Editing an antibody Fv against a DUF1653 protein

The target is a DUF1653 domain-containing protein from Dielma fastidiosa, and the sequence used here may represent just one domain of it. The site is a patch of strands and neighbouring loops that mixes hydrophobic, polar and charged side chains.

Target sequence: MKMMKIKQGDYVNGSKVEDIKEIDSEPHYLVAYFDWGAKKPQSRWLPEHLVTSYVSAEDFEKVKMVVKE

Starting Fv: VH: QVQLVQSGAEVRKPGASVKVSCKASGDTFSDLVISWVRQAPGQGLEWMGSILIFLGTTAYAQKFQGRVTITADESTSTAYMELSSLRSEDTAIYYCARSTMTIPRFDSWGKGTLVTVSS VL: DIQMTQSPSTLSASIGDRVTITCRASEGIKKALAWYQQKPGKAPKLLIYKASTLQSGAPSRFSGSGSGTDFTLTISSLQPDDFATYYCQQLYKPPFTFGGGTKLEIK

Predicted structure:
């Protein structure tokens, strides 16, 4: 994970990265998710130290084709 | 301020499972990261895993991978830690602790739950 | 995994002494380090976060310093309430590992 450069469109913690910024020399990822309490989609900033999984946009498209609904 | 209330002491036989609860109050639960830290008698602190509440995603220490499951219920503001295939070495006090996503620190801790594994 | 090596494991000191405890990370963690105090039978209590920021309510005689791999906790003038075990923890990336602890005892 630390050797990969996460970019917009990639997925972290299962959520799509919409934007990237740095705070205190730490990358933060704007992630899209569904807020069950508010019953609507939302976006939130996720700091890199809380990233637990990563899938590139390219690799996500490969998995999506294989899994087929 | 945030208070973390843990379930009571547990006694188990080897091979069983245990599930400890941690109810959070005082903050918006979805803003939290809940972590589980254990301490065997006379030993140091050992991080077991954490759950990021708003995404439900987890991280586990490798030595517990496959035996520990951390979950959360947003409707009750409660996190859970379940440890399976218990051994006598799992006898410890199990703490929950919390942080927010913005500042990396465990700034509130539960009182701990003693889990005793004896044959 | 980032290992946190804490030294000394035990330290004897007298009231009024200046005490220094060290913590070394096996790789750079910037300033993502916290210090905790624990007394027997009690949960750990946060003293310092971000290597040097004093937690609200912690005594001002506690200070922290360091960045990268080498960190220190200092107690400027030891008080009776300070005899406890101290732990460092890295919060740079999972797993969020602790140091082995330093037990501070009365001389």
């Amino acid at each position: 994970m630390k050797m990969m450069k996460i970019k917009q469109g990639d997925y972290v913690n299962g959520s799509k990265v919409e934007d990237i910024k740095e705070i205190d020399s730490e990358p933060h990822y704007l992630v899209a998710y569904f807020d069950w309490g508010a019953k609507k989609p939302q976006s939130r900033w996720l700091p890199e130290h809380l990233v637990t999984s990563y899938v590139s946009a390219e690799d996500f498209e490969k998995v999506k084709m294989v899994v087929k609904e | 301020q945030v208070q973390l209330v843990q379930s009571g002491a547990e006694v188990r036989k080897p091979g069983a499972s245990v599930k400890v609860s941690c109810k959070a109050s005082g903050d918006t639960f979805s803003d939290l990261v809940i972590s589980w830290v254990r301490q065997a008698p006379g030993q140091g602190l050992e991080w077991m895993g954490s759950i990021l509440i708003f995404l439900g995603t987890t991280a586990y220490a490798q030595k517990f991978q496959g035996r520990v499951t951390i979950t959360a219920d947003e409707s009750t503001s409660t996190a859970y830690m379940e440890l399976s295939s218990l051994r006598s070495e799992d006898t410890a006090i199990y703490y929950c602790a919390r942080s927010t996503m913005t500042i990396p620190r465990f700034d509130s801790w539960g009182k701990g739950t003693l889990v005793t594994v004896s044959s | 995994d980032i290992q946190m090596t804490q030294s000394p494991s035990t330290l004897s000191a007298s009231i009024g002494d200046r005490v220094t405890i060290t913590c070394r990370a096996s790789e750079g963690i910037k300033k993502a380090l916290a210090w905790y105090q624990q007394k027997p039978g009690k949960a750990p209590k946060l003293l310092i976060y971000k290597a040097s920021t004093l937690q609200s309510g912690a005594p001002s005689r506690f200070s922290g310093s360091g960045s990268g791999t080498d960190f220190t906790l200092t107690i400027s003038s030891l008080q009776p309430d300070d005899f406890a075990t101290y732990y460092c923890q890295q919060l740079y990336k999972p797993p969020f590992t602790f140091g082995g602890g330093t037990k501070l005892e009365i001389k």

None of these antibodies was made or assayed, so every structure and outcome below is a computed prediction. Binder residues are marked VH or VL, and unmarked residues are the target's. Numbering runs sequentially along each chain and follows no antibody scheme. Each trial edits the best design so far, called the reference, and is compared with it.

What happens when VH Asp31 to Tyr, in CDR-H1, is combined with VH Leu55 to Asp, in CDR-H2? The variant is predicted to bind much more weakly. In the reference, VH Asp31 forms a salt bridge with Arg44, and VH Leu55 rests against Asn13 and Tyr33. The variant cannot be placed reliably on the target, so its contacts are unknown. Tyrosine removes the charge that pairs with arginine, while aspartate puts a charge beside an aromatic ring, and either could be costly. Both edits are dropped.

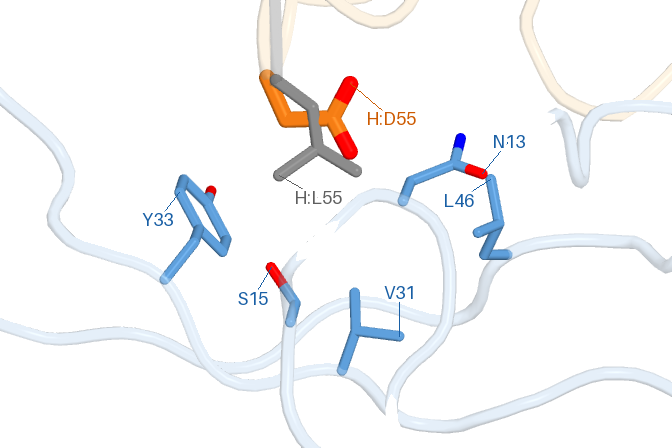
VH Leu55 to Asp, overlaid on the reference pose near Asn13, Tyr33 and Leu46, with the old side chain gray, the new one orange and target residues blue. Dashes in these pictures mark polar contacts in a single prediction; the discussion ignores those that don't recur across predictions.

How does the Fv respond to VH Val33 to Ile, in CDR-H1, with VL Tyr92 to His, in CDR-L3? Predicted affinity is far lower. VH Val33 originally sits against Leu50, whereas VL Tyr92 only grazes His49. Isoleucine adds just one carbon, which could be too much in a snug space, but the variant has no dependable pose and the histidine may be responsible instead. The starting design remains the reference.

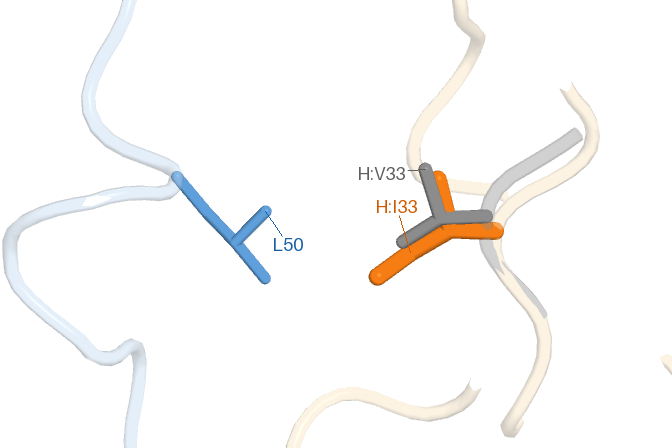
VH Val33 to Ile, shown with Leu50.

What follows from VH Leu52 to Ile, in CDR-H2, and VL Pro94 to Val, in CDR-L3? The pair is predicted to improve binding. VH Leu52 only skims Asn13, Leu46 and Leu50, but the isoleucine settles against Leu50. Nearby, VH Phe54 and VH Leu55 gain contact with Leu46, and VH Ala59 with Thr52. VL Val94 brushes His49, as the proline did, and also Val51. Branching closer to the backbone at VH position 52 may seat the loop better on the target's leucines, although this trial cannot separate the edits. Both enter the reference.

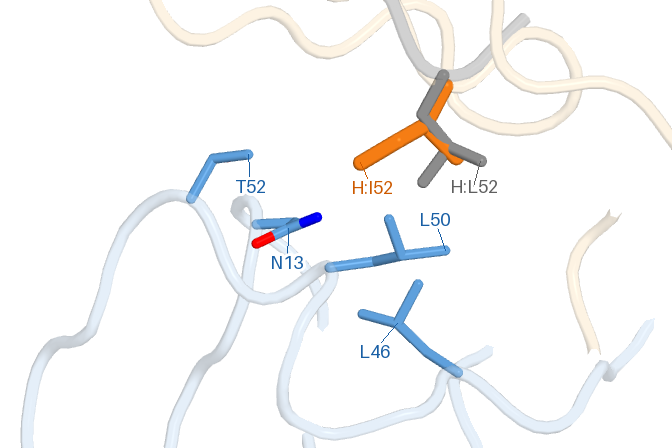
VH Leu52 to Ile, with Asn13, Leu46, Leu50 and Thr52.

What is the effect of VH Phe54 to Met and VH Pro104 to Lys, in CDR-H2 and CDR-H3, together with VL Phe96 to Leu, in CDR-L3? Computed binding goes down sharply. In the reference, VH Phe54 lies among Val31, Tyr33, Arg44 and Leu46, VH Pro104 meets His49, and VL Phe96 covers His49 and Leu50. The edits trade rigid rings for more flexible side chains that probably match these surfaces less well. No trustworthy complex emerges to show which loss matters most, and none of the edits is kept.

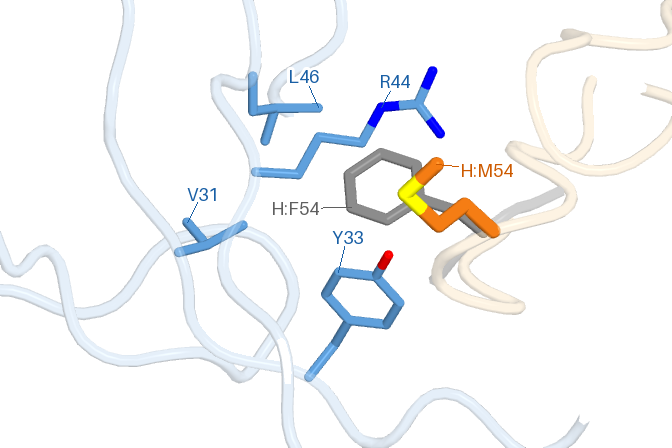
VH Phe54 to Met, superimposed on the reference pose with Val31, Tyr33, Arg44 and Leu46.

How does VH Asp31 to Glu fare alongside VL Lys93 to Ser, in CDR-L3? This variant is predicted to bind more weakly. The aspartate's salt bridge to Arg44 gives way to a glancing contact from the glutamate. VL Lys93 lightly touches Met1, Lys2 and His49, and the serine retains only the touch on His49. The lost bridge seems the likelier cause: glutamate has the same charge, but its extra length may misplace the carboxylate. The reference is unchanged.

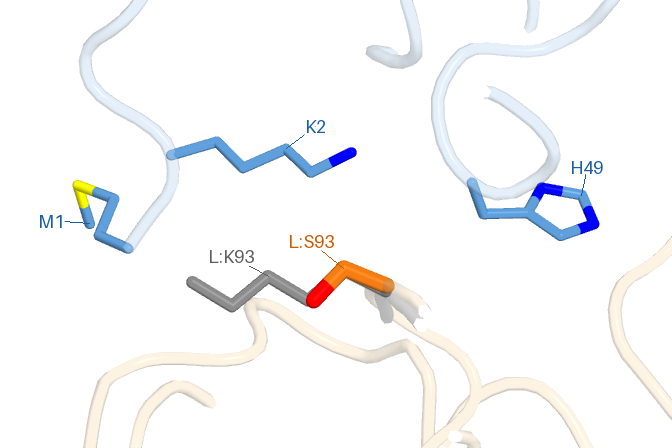
VL Lys93 to Ser, with Met1, Lys2 and His49.

What comes of VL Ala32 to Met, in CDR-L1, with VL Tyr92 to Arg? Predicted affinity is higher. The alanine makes no lasting contact with the target, while the longer methionine reaches His49. The arginine exchanges the tyrosine's faint contact with His49 for a salt bridge to Glu48 and packing against Met3. Its chain offers a nonpolar surface and its tip complements the acid. Each edit plausibly helps by reaching surface that was little used, and both are carried forward.

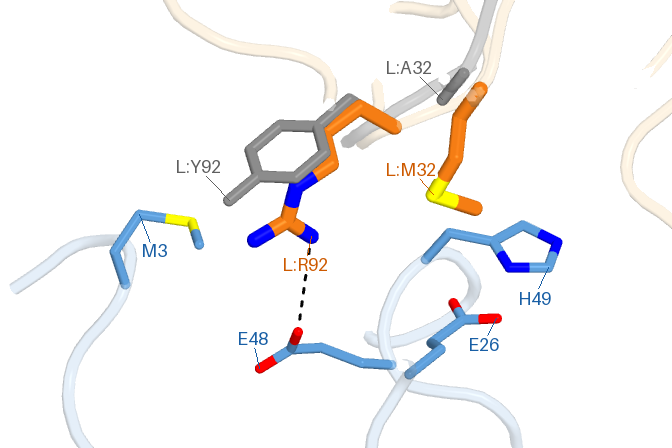
VL Tyr92 to Arg and VL Ala32 to Met, with Met3, Glu26, Glu48 and His49.

What happens with VH Leu55 to Phe and VL Phe96 to Tyr? They are predicted to impair binding severely. VH Phe55 keeps Leu46 and gains Val31, but leaves Asn13 and Tyr33. VL Tyr96 makes a hydrogen bond to the backbone of His49 in place of the phenylalanine's packing on His49 and Leu50. Elsewhere, VH Met101 gains contact with Arg44, but VH Phe54 loses Val31, and the hydrogen bonds from the VH Ser30 backbone to Arg44 and from VH Thr57 to Asn13 disappear. The added bulk seems to shift the interface, costing more than the new hydrogen bond returns. Neither edit stays.

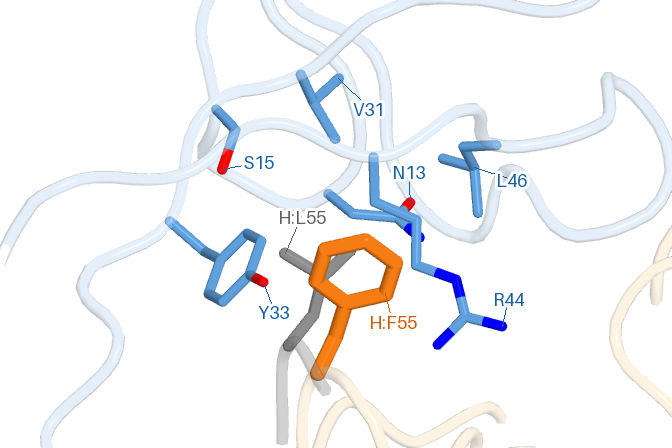
VH Leu55 to Phe, with Asn13, Val31, Tyr33, Arg44 and Leu46.

How do VH Ala59 to Gln, in CDR-H2, and VL Arg92 to Ser affect the complex? Computed binding goes down a long way. The serine gives up both the Glu48 salt bridge and the contact with Met3, and merely brushes His49. The glutamine lies against Thr52 as the alanine did, yet VH Leu55 and VH Thr57 lose their packing and hydrogen bond, respectively, with Asn13. The missing charge pair is a likely cost, and disturbance of CDR-H2 may add to it. The reference stands.

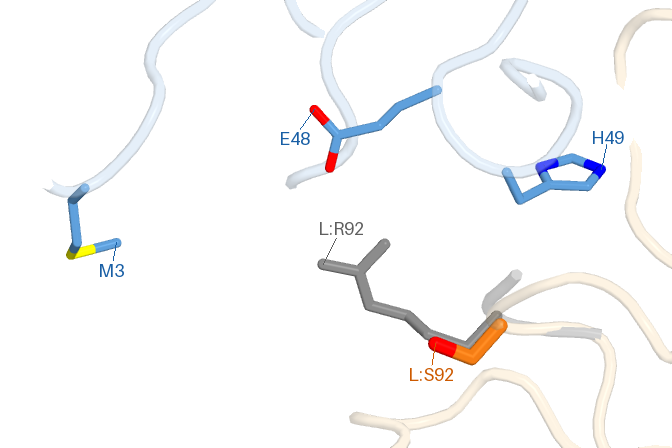
VL Arg92 to Ser, with Met3, Glu48 and His49.

What results from VH Ile52 to Trp, VH Pro104 to Ser and VL Lys30 to Val, the last of these in CDR-L1? Predicted affinity is much lower. In the reference, VH Ile52 contacts Leu50, VH Pro104 contacts His49, and VL Lys30 donates a hydrogen bond to the backbone of Ser25. The variant's position on the target is too uncertain to read. Tryptophan may be too large, serine lacks proline's ring, and a valine side chain cannot form hydrogen bonds, so any of them could contribute. All are discarded.

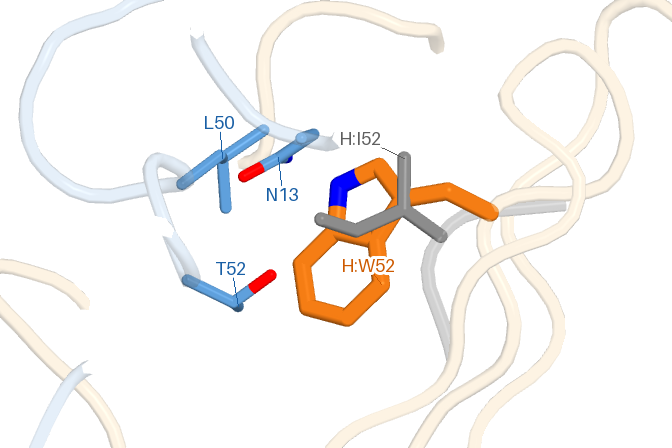
VH Ile52 to Trp, with Asn13, Leu50 and Thr52.

What do VH Ser30 to His, VH Leu55 to Ile and VH Met101 to Val do, with one edit in each VH CDR? Together they are predicted to strengthen binding. VH Ser30 bonds to Arg44 through its backbone, whereas the histidine both lies against Tyr33 and hydrogen-bonds to it, a natural pairing of polar rings. VH Met101 contacts Leu46 and Leu50, and the compact valine keeps Leu50 while exchanging Leu46 for Arg44 and Pro47. There are losses too: VH Ile55 only skims Asn13, Ser15, Val31 and Tyr33, without the leucine's firm packing, and VH Phe54 loses Val31. The gains apparently outweigh these, though no single edit can be credited. All three join the reference.

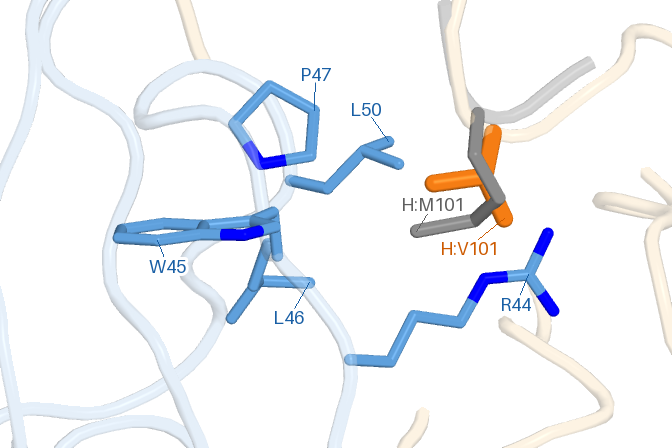
VH Met101 to Val, with Arg44, Trp45, Leu46, Pro47 and Leu50.

How does the design respond to VH Thr100 to Pro, in CDR-H3, with VL Lys93 to Arg and VL Val94 to Pro? Predicted affinity is about the same. VH position 100 has no steady contact with either side chain. VL Arg93 brushes His49 as the lysine did, along with Met1, and VL Pro94 retains the valine's light touch on His49 and Val51. VL Phe96 loses Leu50 without evident cost. The edited positions seem peripheral to binding, and the reference is retained.

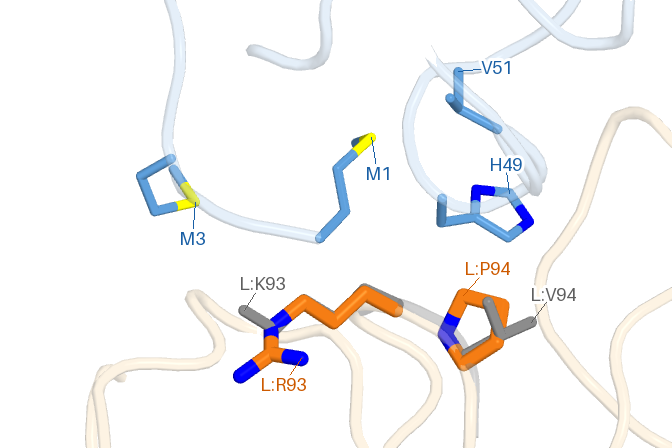
VL Lys93 to Arg and VL Val94 to Pro, with Met1, Met3, His49 and Val51.

What about VL Lys93 to Arg and VL Val94 to Pro on their own? Computed binding is essentially unchanged. Both positions keep their faint contacts, the former with His49 and the latter with His49 and Val51. VH Phe54 regains Val31, while VL Phe96 again loses Leu50. Comparison with the previous trial suggests that the proline at VH position 100 made little difference. These edits are not adopted.

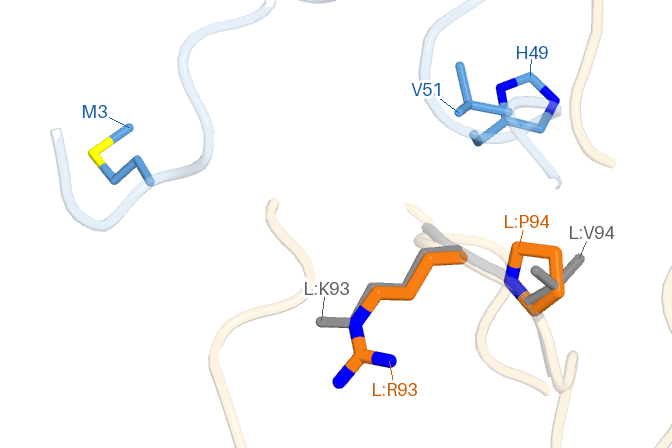
VL Val94 to Pro and VL Lys93 to Arg, with Met3, His49 and Val51.

What happens when VL Val94 to Pro is paired with VH Leu32 to Asp, in CDR-H1? The variant is predicted to bind about as tightly as the reference, which stays in place. Neither side chain at VH position 32 engages the target, probably explaining why a new charge is tolerated. VL Pro94 again brushes His49 and Val51, and VH Phe54 recovers Val31. Since restoring this proline repeatedly changes little, the earlier gain from VH Leu52 to Ile with VL Pro94 to Val more likely came from the isoleucine.

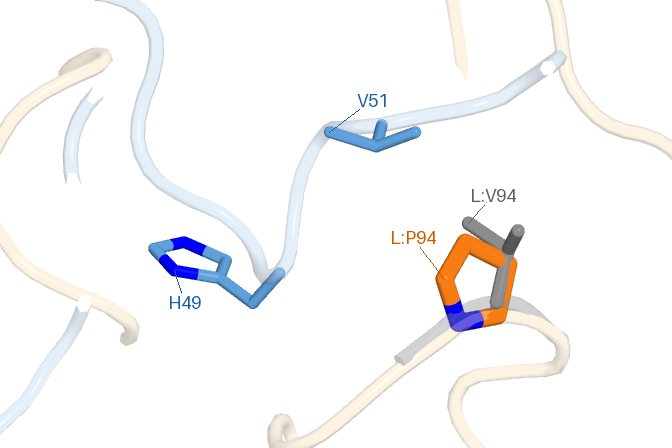
VL Val94 to Pro, with His49 and Val51.

What is the effect of VH Ile52 to Ser with VL Arg92 to Ser? The pair is predicted to weaken binding greatly. The reference has the isoleucine against Leu50 and the arginine paired with Glu48, and a small, neutral, polar serine is a poor substitute in either role. No reliable pose is found, so the cost cannot be apportioned. Both edits are dropped.

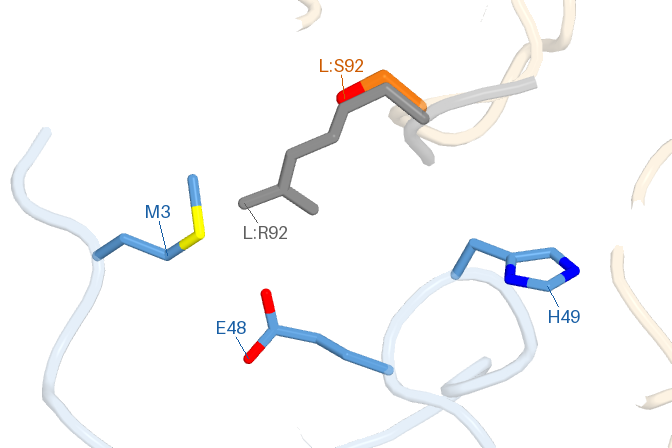
VL Arg92 to Ser, overlaid on the reference pose with Met3, Glu48 and His49.

How do VL Leu91 to Lys and VL Phe96 to Leu, both in CDR-L3, fare? Computed binding goes down steeply. VL Lys91 grazes His49 just as the leucine did, but VL Leu96 has no lasting contact where the phenylalanine covered His49 and Leu50. VH Val101 also loses Leu50 and VH Ala59 loses Thr52, while VH Phe54 gains Val31 and VL Lys30 packs against Ser25. Removing the ring probably loosens the cluster around His49 and Leu50, though the new charge may share the blame. Neither edit is kept.

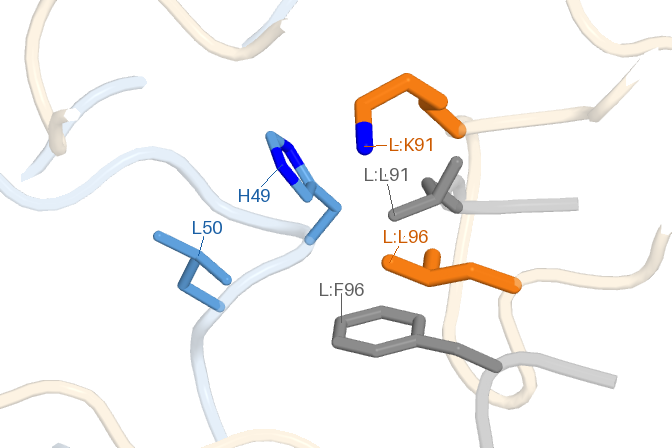
VL Phe96 to Leu and VL Leu91 to Lys, with His49 and Leu50.

The best design overall is the reference that emerged from the tenth trial. It carries VH Ser30 to His, VH Leu52 to Ile, VH Leu55 to Ile, VH Met101 to Val, VL Ala32 to Met, VL Tyr92 to Arg and VL Pro94 to Val. It is predicted to bind much more tightly than the starting Fv, and its interface is modelled with confidence.

Final Fv: VH: QVQLVQSGAEVRKPGASVKVSCKASGDTFHDLVISWVRQAPGQGLEWMGSIIIFIGTTAYAQKFQGRVTITADESTSTAYMELSSLRSEDTAIYYCARSTVTIPRFDSWGKGTLVTVSS VL: DIQMTQSPSTLSASIGDRVTITCRASEGIKKMLAWYQQKPGKAPKLLIYKASTLQSGAPSRFSGSGSGTDFTLTISSLQPDDFATYYCQQLRKVPFTFGGGTKLEIK

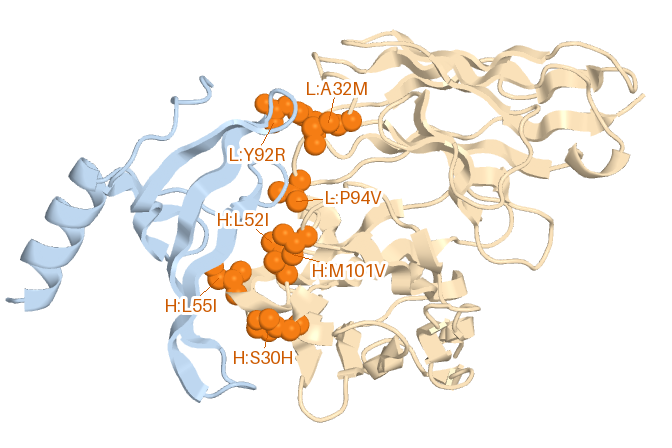
The whole final complex, with the target pale blue, the binder pale orange and side chains that differ from the start as orange spheres.

The predictions favor a close, largely nonpolar fit around the target's His49 and Leu50. Modest branched side chains at VH Val33, VH Ile52 and VH Val101 gather on Leu50. VH Pro104 and VL Met32 meet His49, with the methionine also reaching Glu26, and the ring of VL Phe96 spans His49 and Leu50. On the neighbouring strands, the predictions favor aromatic side chains: VH Phe54 against Tyr33, Arg44 and Leu46, and VH His30 against Tyr33.

Around this core, they favor polar groups of suitable reach: the short acid VH Asp31 for Arg44, the long base VL Arg92 for Glu48, and hydrogen bonds from VH Thr57 to Asn13 and from VL Lys30 to the Ser25 backbone. VH framework residue Glu74 lies near the like-charged Asp35, a possible repulsion that no trial examines. VH positions 32 and 100 and VL positions 93 and 94 tolerate the edits made to them in the final design.

The predictions disfavor variants that break either salt bridge, replace VH Phe54, VH Pro104 or VL Phe96, enlarge VH Val33, put tryptophan or serine at VH position 52, or put aspartate or phenylalanine at VH position 55. Because those edits were always made in combination, each is a likely hazard whose individual cost remains unknown.